The binder, a nanobody, covered a patch of mixed character on its target, the DUF3052 domain-containing protein from Saganbacteria. One helix offered greasy isoleucines beside positively charged side chains, and the neighboring strand and loops added an aromatic ring, an acid and several polar groups. Structures and binding outcomes alike were computed by a prediction model; none was measured in a laboratory.

Target sequence: MEITGKETIWPVNPTRNFIKNLIANVPKTCKIIFDYNEEPVEIIIYWFRSKKEEDLYELFKNLKDKCTKALWFVISKTPGSLSAEILKDIAAQNKMAHNKTSDFTKDEYGIRFVYRAVEER

Starting nanobody: EVQLVESGGGLVQPGGSLRLSCTASGMISDVLGTGWYRQAPGNQRELAATIIDEDYDLYADSVKGRFTISRDKNTVYLQMNSLKPEDTAVYYCHLMLVGEGDPNPNYWGQGTQVTVSS

This is the structural model for those sequences.
């Protein structure tokens, strides 16, 4: 996660261990929020734990519209979980591209989406 | 169902103190965070103070050194000292539980008015 020192970070549905690590490791100048207040944030980290039948496109678009730098989806590794390929296709439809994948825990991994380069918007 | 009951708001002169309480009742699972948000007229709701994972206290810059958050089991307290007119707002208790589903359960109180006026 690329943090330059003044970002506002909104973890949505986070784990306890992630929050402890986030607080311990981000610069003190960063702001961590736990409730959206109508102002866009730089970084959103969304733990996807919904069962199927979620409108994934609408979810992605809603989160993207609140985010100015990076949107992470944290996804279960369990078979039958949300497909990374579906999520990447939805991101492309919303002018975002994935650029990093990272293990979060033994059971979950994250995919980072960023806005495409300015000339591609 | 979780219910949050707030108390302690009121009218106070600048420089005064108030102590807010919020007691959670109902089916309370593992607590991820609990604290206080506030909303002044014409403004968006903002964090005032929260306790994360029992060990970490987070404060808005505007209240650091003046407000102290604490927790005793299912009750969270906000001690507000050296109150200023800009602290005037409705203060909302907030509780976030660890959930296995979507999303983590979040609960809000009804709000209690704090007015700092000479």
């Amino acid at each position: 996660m690329e943090i330059t020192g003044k970002e506002t970070i909104w973890p949505v549905n986070p784990t306890r261990n992630f929050i402890k690590n986030l607080i311990a490791n981000v610069p003190k100048t960063c702001k961590i929020i736990f409730d959206y207040n109508e102002e866009p944030v730089e970084i959103i980290i969304y733990w996807f734990r919904s069962k199927k039948e979620e409108d994934l496109y609408e979810l992605f678009k809603n989160l993207k519209d609140k985010c100015t730098k990076a949107l992470w989806f944290v996804i279960s590794k369990t078979p039958g979980s949300l497909s990374a390929e579906i999520l990447k296709d939805i991101a492309a439809q919303n002018k975002m591209a994935h650029n990093k994948t990272s293990d979060f825990t033994k059971d979950e991994y994250g995919i980072r989406f960023v806005y495409r380069a300015v000339e591609e918007r | 169902e979780v219910q949050l009951v707030e108390s302690g708001g009121g009218l106070v002169q600048p420089g005064g103190s108030l102590r807010l309480s919020c007691t959670a009742s109902g089916m309370i699972s593992d607590v991820l965070g609990t604290g206080w948000y506030r909303q002044a007229p014409g403004n968006q709701r903002e964090l005032a103070a929260t306790i994360i994972d029992e060990d970490y206290d987070l404060y808005a810059d505007s209240v650091k050194g003046r407000f102290t958050i604490s927790r005793d089991k299912n009750t969270v307290y906000l001690q507000m000292n050296s109150l200023k007119p800009e602290d005037t707002a409705v203060y909302y208790c907030h509780l976030m539980l660890v959930g296995e589903g979507d999303p983590n359960p979040n609960y809000w109180g009804q709000g209690t008015q704090v007015t700092v006026s000479s």

Residues are numbered sequentially along each chain, not by an antibody scheme. In the starting model, the binder's Asp30 and Asp53 formed salt bridges with the target's Arg16, and Asp53 also paired with Lys20. Binder Ile52 packed against Ile19, Ile23 and Phe34 of the target. From the third loop (CDR3), Met96 lay on Phe34 and Asn104 reached Asn13, Pro14 and Arg49. The framework residues Gln44, Arg45 and Trp108 met the target around Asp35 and Asn37.

### Variant 1: positions 56 and 104

Two replacements were made together: tyrosine 56 to leucine in CDR2 and asparagine 104 to serine in CDR3. Tyr56 had packed on the target's Lys20 and Ile23. Asn104 had bonded through its backbone to Asn13 and through its side chain to the Pro14 backbone and to Arg49. The variant was predicted to bind about as well as the incumbent, which stayed unchanged. Leu56 kept both of its predecessor's contacts, and Ser104 kept hydrogen bonds to Asn13 but lost those to Pro14 and Arg49, probably because its side chain is shorter.

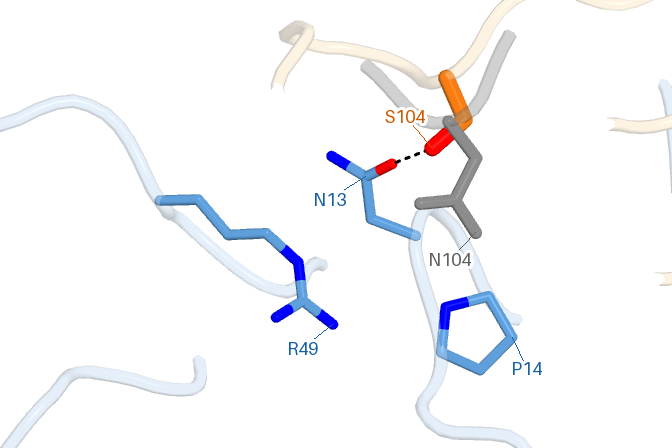
Asparagine 104 to serine, with the old side chain in gray, the new one in orange and the target's Asn13, Pro14 and Arg49 in blue. Only one of the repeated predictions is pictured each time, with dashes for its possible hydrogen bonds; the text goes by what most predictions agree on, which may be fewer bonds.

### Variant 2: position 53

The single replacement was aspartate 53 to glutamate, in CDR2. Asp53 had sat against the target's Arg16 and Lys20, with a salt bridge to each. By the score, variant and incumbent were nearly level, and the incumbent was kept. Glu53 still touched both residues but paired only with Arg16. Keeping the negative charge probably preserved most of what the aspartate had offered.

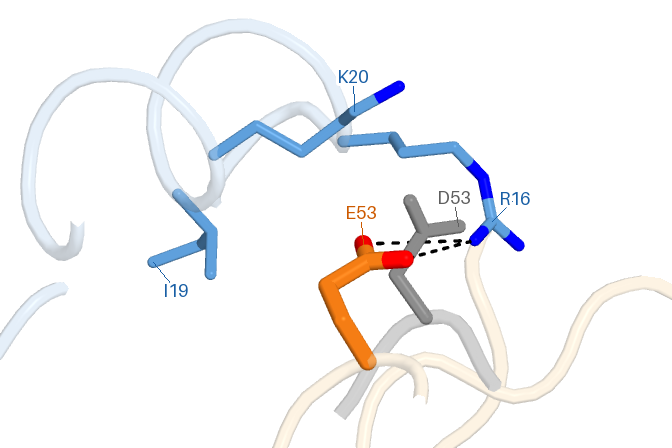
Aspartate 53 to glutamate, beside the target's Arg16, Ile19 and Lys20.

### Variant 3: positions 31 and 104

Valine 31 to leucine, in CDR1, was joined with asparagine 104 to leucine. Val31 had made a backbone hydrogen bond to the target's Arg16, while Asn104 held its bonds to Asn13, Pro14 and Arg49. This variant was inferior by the score, and the incumbent stood. The model gave no reliable placement for either leucine. A leucine side chain cannot replace asparagine's hydrogen bonds, which may have contributed, but the pair leaves the blame unassigned.

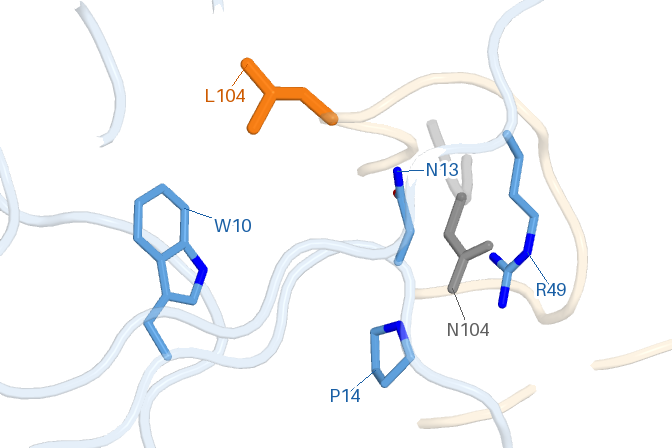
Asparagine 104 to leucine, laid onto the earlier design's pose near the target's Trp10, Asn13, Pro14 and Arg49.

### Variant 4: positions 30 and 58

Aspartate 30 to serine in CDR1 accompanied leucine 58 to isoleucine in CDR2. Asp30 had formed a salt bridge with the target's Arg16; Leu58 had only grazed Phe34. The variant was predicted to bind about equally well, so neither replacement was carried forward. Ser30 kept a slight contact with Arg16, and Ile58 held nothing consistently. The lost salt bridge appeared to matter little here, perhaps because Asp53 still paired with the same arginine.

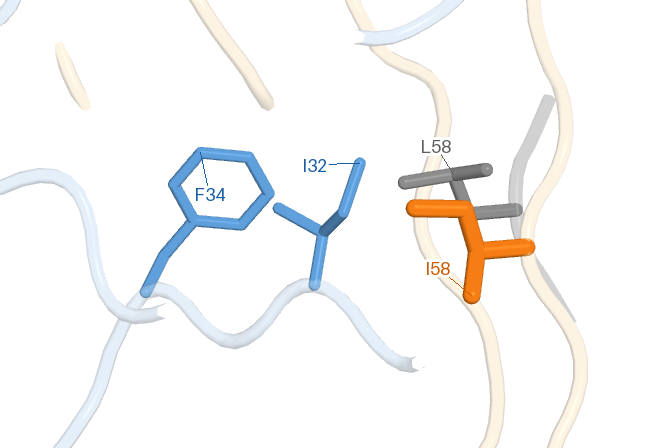
Leucine 58 to isoleucine, near the target's Ile32 and Phe34.

### Variant 5: positions 58 and 104

Leucine 58 to phenylalanine was combined with asparagine 104 to glycine. Leu58 still had its marginal contact with the target's Phe34, and Asn104 its bonds to Asn13, Pro14 and Arg49. The pair was predicted to bind worse, leaving the incumbent in place. Neither new residue could be placed with confidence. Glycine has no side chain with which to restore asparagine's bonds, a possible factor, though the larger ring at 58 could equally have contributed.

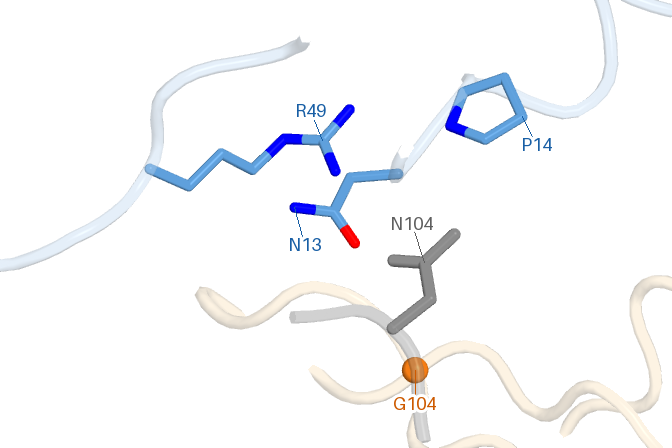
Asparagine 104 to glycine, laid onto the earlier design's pose near the target's Asn13, Pro14 and Arg49.

### Variant 6: positions 96 and 102

Both replacements lay in CDR3: methionine 96 to proline and aspartate 102 to glutamate. Met96 had packed on the target's Phe34, and Asp102 had lightly touched Asn13, Tyr46 and Arg49. By the score the variant was inferior, and the incumbent was retained. The modelled positions of both new residues were too uncertain to interpret, so the contacts gave no explanation.

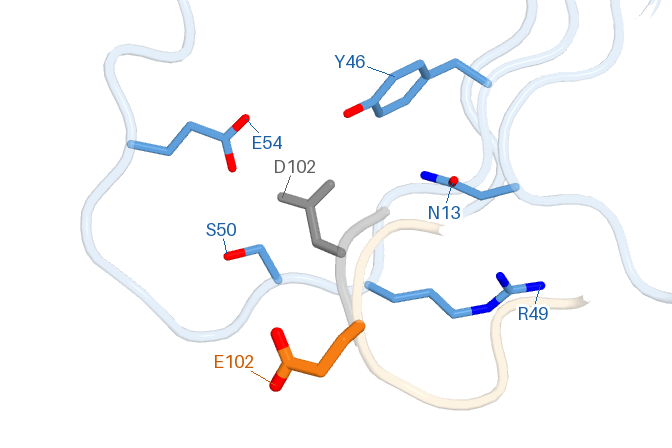
Aspartate 102 to glutamate, near the target's Asn13, Tyr46, Arg49, Ser50 and Glu54.

### Variant 7: position 53

Aspartate 53 was replaced again, this time by leucine. The aspartate had packed on the target's Arg16 and Lys20 and paired with both charges. The variant was predicted to bind better and became the incumbent, carrying Leu53 forward. The leucine gave up the salt bridges, stayed against Arg16 and Lys20, and added Ile19. A nonpolar side chain probably suited that isoleucine better than an acid did. Nearby, binder residues Ile52 and Leu58 now packed on the target's Ile32.

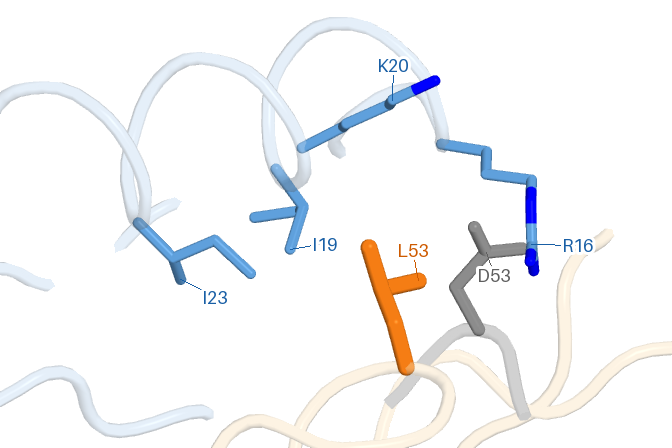
Aspartate 53 to leucine, among the target's Arg16, Ile19, Lys20 and Ile23.

### Variant 8: positions 58 and 104

Leucine 58 to asparagine was paired with asparagine 104 to threonine. Leu58 now packed on the target's Ile32, and Asn104 bonded to Asn13 and the Pro14 backbone. The variant was predicted to bind worse, so the incumbent held. Asn58 hydrogen-bonded to the backbone of Ile32 but no longer packed on it. Thr104 kept its bonds to Asn13 and lost the one to Pro14. Either loss could have contributed.

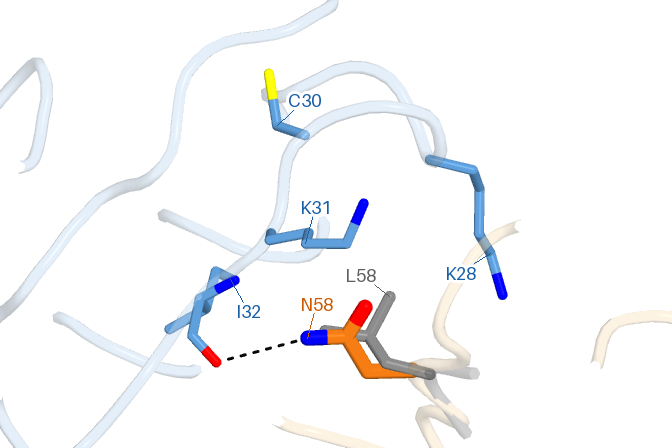
Leucine 58 to asparagine, near the target's Lys28, Cys30, Lys31 and Ile32.

### Variant 9: positions 52 and 54

Isoleucine 52 to proline and glutamate 54 to methionine changed CDR2 at two nearby points. Ile52 had packed on the target's Ile23, Ile32 and Phe34, and Glu54 had formed a salt bridge with Arg16. The variant was predicted to bind far worse, and the incumbent remained. Neither new side chain had a trustworthy position. Methionine's lack of charge ruled out the salt bridge, and proline's rigidity may have disturbed the loop; their shares could not be separated.

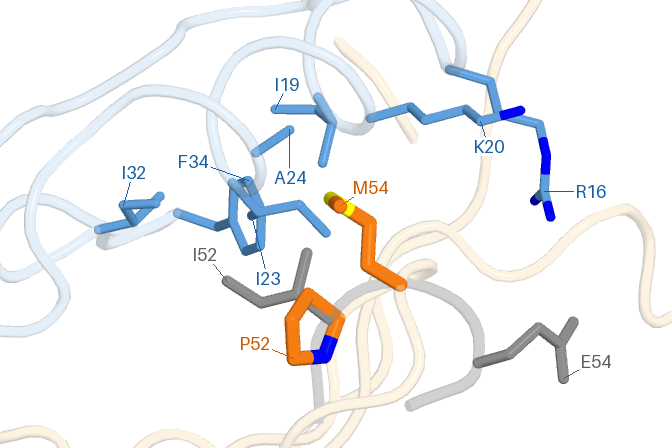
Isoleucine 52 to proline and glutamate 54 to methionine, laid onto the earlier design's pose near the target's Arg16, Ile19, Lys20, Ile23, Ala24, Ile32 and Phe34.

### Variant 10: positions 58 and 103

Leucine 58 to glutamine came with proline 103 to tyrosine in CDR3. Leu58 had packed on the target's Ile32; Pro103 had made a faint contact with Asn13. This variant was superior by the score, and both Gln58 and Tyr103 were carried forward. Gln58 packed on Ile32 and also hydrogen-bonded to its backbone, while Tyr103 packed on Asn13. Glutamine's longer side chain may have allowed both contacts where asparagine had managed one, but the tyrosine's share remained unknown.

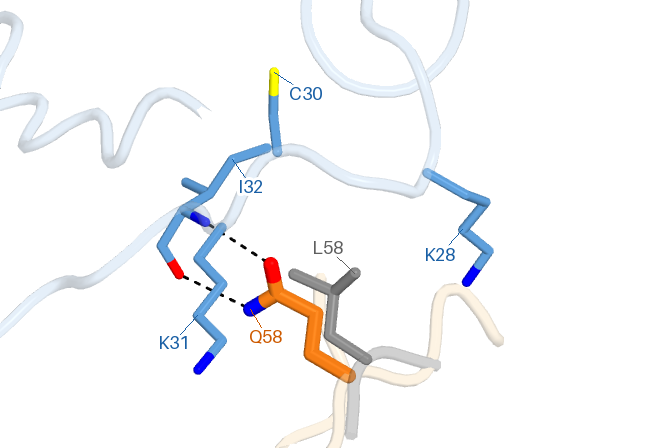
Leucine 58 to glutamine, near the target's Lys28, Cys30, Lys31 and Ile32.

### Variant 11: positions 32 and 104

Leucine 32 to isoleucine, in CDR1, was tested with asparagine 104 to histidine. Leu32 had packed on the target's Arg16, and Asn104 had bonded to Asn13 and the Pro14 backbone. The pair was predicted to bind worse, and the incumbent was kept. Ile32 of the binder turned to the target's Ile19 and Phe34. His104 kept the Pro14 bond but lost the backbone bond to Asn13. Elsewhere, the binder's Arg45 lost its salt bridge with Asp35, a plausible cost of uncertain weight.

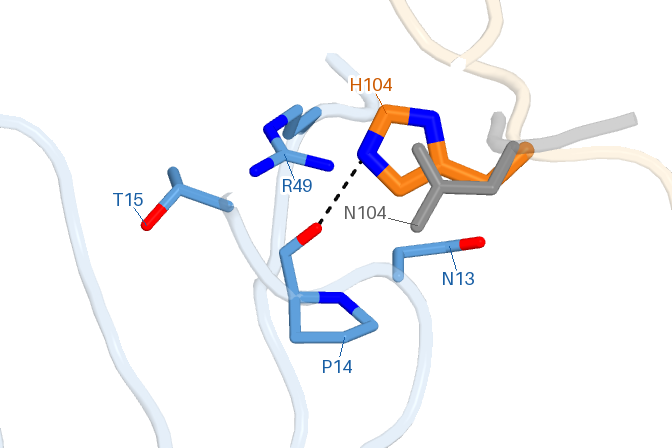
Asparagine 104 to histidine, near the target's Asn13, Pro14, Thr15 and Arg49.

### Variant 12: positions 52 and 104

Isoleucine 52 to valine was made alongside asparagine 104 to threonine. Ile52 had packed on the target's Ile23, Ile32 and Phe34; Asn104 again bonded to Asn13 and Pro14. By the score this variant was inferior, and nothing was carried forward. Val52 lost Ile32, plausibly because it is smaller, and Thr104 kept only a side-chain bond to Asn13. The Arg45 salt bridge with Asp35 also disappeared, so no single cause stood out.

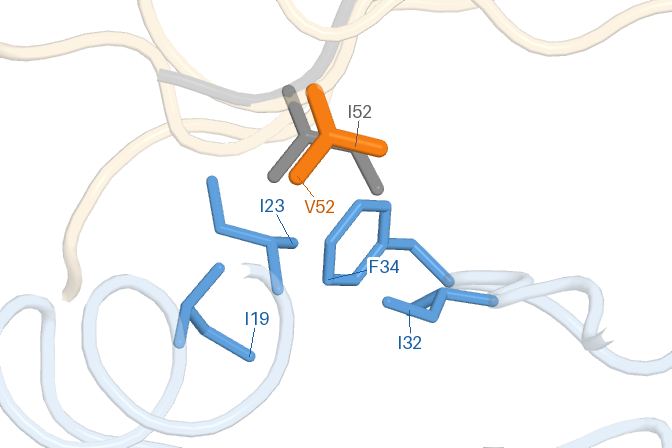
Isoleucine 52 to valine, among the target's Ile19, Ile23, Ile32 and Phe34.

### Variant 13: positions 30 and 52

Aspartate 30 to serine was combined with isoleucine 52 to leucine. Asp30 now barely met the target's Arg16, while Ile52 packed on Ile23, Ile32 and Phe34. The predicted binding was essentially unchanged, and the incumbent stayed. Ser30 hydrogen-bonded to Arg16, and Leu52 kept Ile32 and Phe34 but not Ile23. Leucine matches isoleucine in size and greasiness, which may explain the small effect.

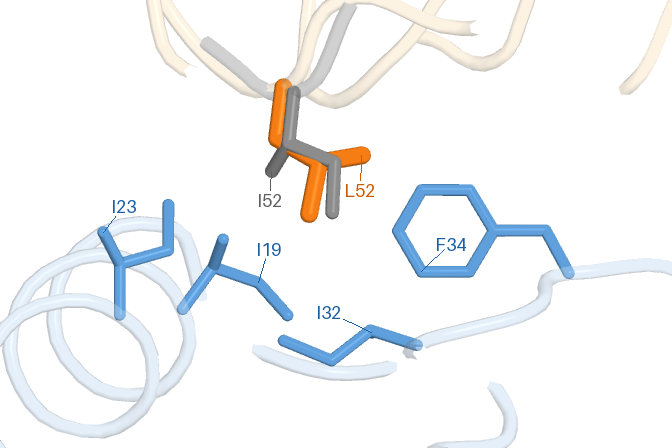
Isoleucine 52 to leucine, among the target's Ile19, Ile23, Ile32 and Phe34.

### Variant 14: positions 96 and 102

Methionine 96 to alanine and aspartate 102 to glycine were introduced together. Met96 had packed on the target's Phe34, and Asp102 had brushed Asn13, Arg49 and Ser50. The variant was predicted to bind better, and Ala96 and Gly102 joined the incumbent. Ala96 still met Phe34, and Gly102 made a backbone hydrogen bond to Arg49. Binder Asn106 gained a bond to the Phe34 backbone, while Arg45 lost its salt bridge with Asp35. The contacts did not show which replacement mattered more.

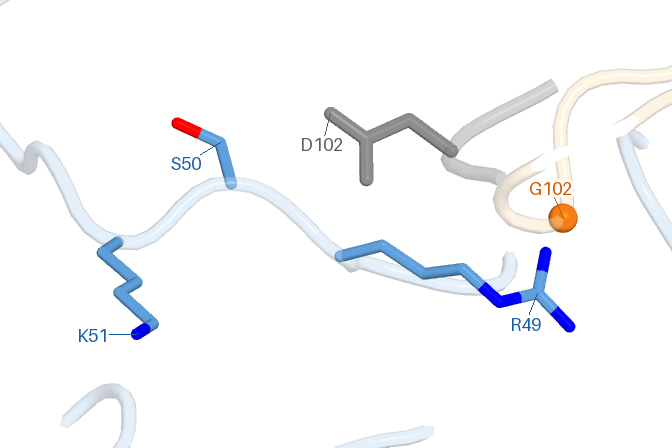
Aspartate 102 to glycine, near the target's Arg49, Ser50 and Lys51.

### Variant 15: position 33

Glycine 33 to isoleucine was a lone replacement in CDR1. The glycine had made slight contact with the target's Phe34. The variant was predicted to bind worse, and the incumbent kept its glycine. Ile33 did pack on Phe34, so the listed contacts did not explain the decline; the added bulk may have carried a cost they do not show.

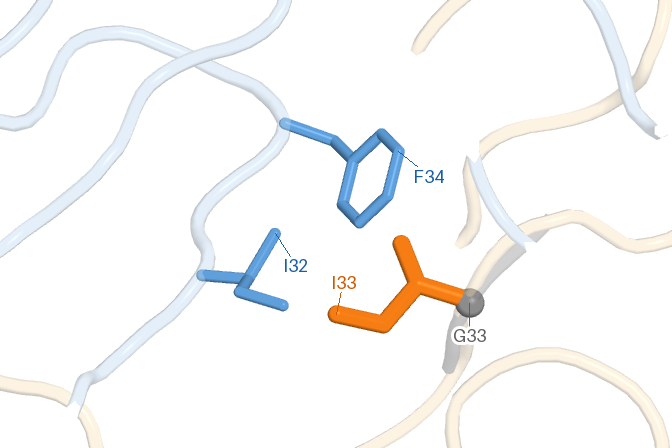
Glycine 33 to isoleucine, near the target's Ile32 and Phe34.

### Variant 16: position 104

Asparagine 104 to threonine was now tried alone. Asn104 had packed on the target's Asn13, bonded to it through the backbone, and reached the Pro14 backbone with its side chain. The score put the two designs about level, and asparagine stayed. Thr104 retained the backbone bond to Asn13, which may have been enough to limit the effect.

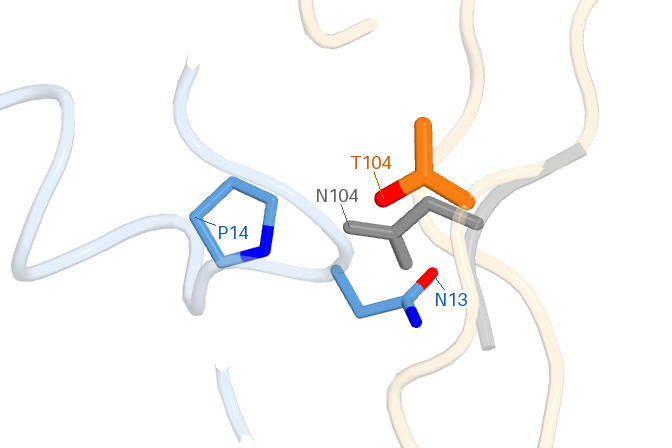
Asparagine 104 to threonine, near the target's Asn13 and Pro14.

### Variant 17: positions 30 and 104

Aspartate 30 to asparagine was added to asparagine 104 to threonine. Asp30 had only skimmed the target's Arg16, and Asn104 had its usual contacts with Asn13 and Pro14. Predicted binding again hardly moved, and the incumbent was unchanged. Asn30 packed on Arg16, Thr104 kept its backbone bond to Asn13, and Tyr103 packed on Asn13 and Arg49. These extra contacts brought no clear predicted gain.

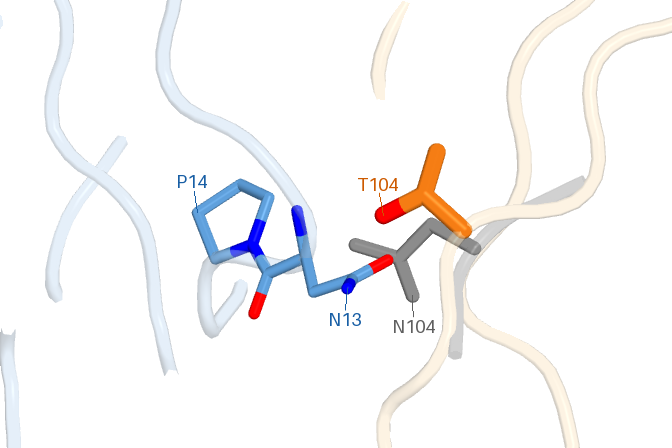
Asparagine 104 to threonine in the paired variant, near the target's Asn13 and Pro14.

### The final design

The best design overall was the one reached at variant 14, with Leu53, Gln58, Ala96, Gly102 and Tyr103. It was predicted to bind far better than the starting nanobody, through an interface modelled with confidence.

Final nanobody: EVQLVESGGGLVQPGGSLRLSCTASGMISDVLGTGWYRQAPGNQRELAATIILEDYDQYADSVKGRFTISRDKNTVYLQMNSLKPEDTAVYYCHLALVGEGGYNPNYWGQGTQVTVSS

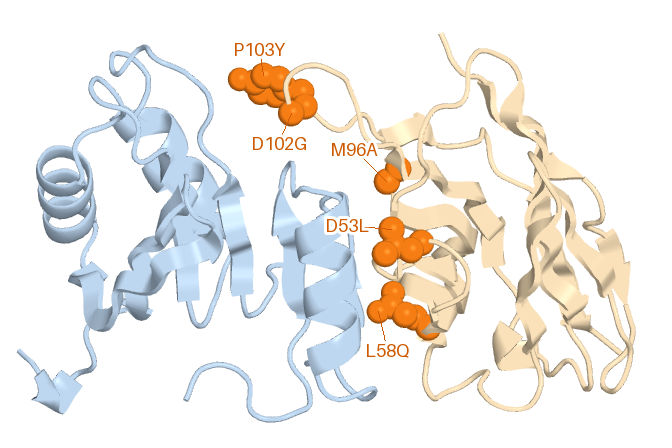
The whole final complex, with the target in pale blue, the binder in pale orange and the side chains that differ from the start as orange spheres.

### What this target wanted from a binder

The predictions favored a greasy center in CDR2. Position 53 gave the clearest lesson, since both replacements there were made alone: glutamate changed little, while leucine, packed against the target's Arg16, Ile19 and Lys20, was predicted to help. Position 52 called for a branched, nonpolar side chain of full size, facing Ile23, Ile32 and Phe34. Leucine was tolerated there, whereas valine and proline appeared only in pairs that were predicted to do worse.

Around that center, polar groups had their place. Glutamine at 58 both packed on Ile32 and bonded to its backbone, although its gain came together with Tyr103. Glu54 paired with Arg16 in the final model and was best kept, though its loss was tested only alongside proline 52. Position 30 tolerated serine and asparagine.

In CDR3, asparagine remained the favored choice at 104, facing Asn13 and Pro14. Threonine alone cost little, and no replacement there was predicted to improve binding; leucine, glycine and histidine all sat in weaker pairs. Alanine 96 and glycine 102 were favored as a pair, their separate shares unknown.

The predictions advised against isoleucine at 33, the one unfavorable replacement tested alone, and gave reason for caution with proline at 52 or 96.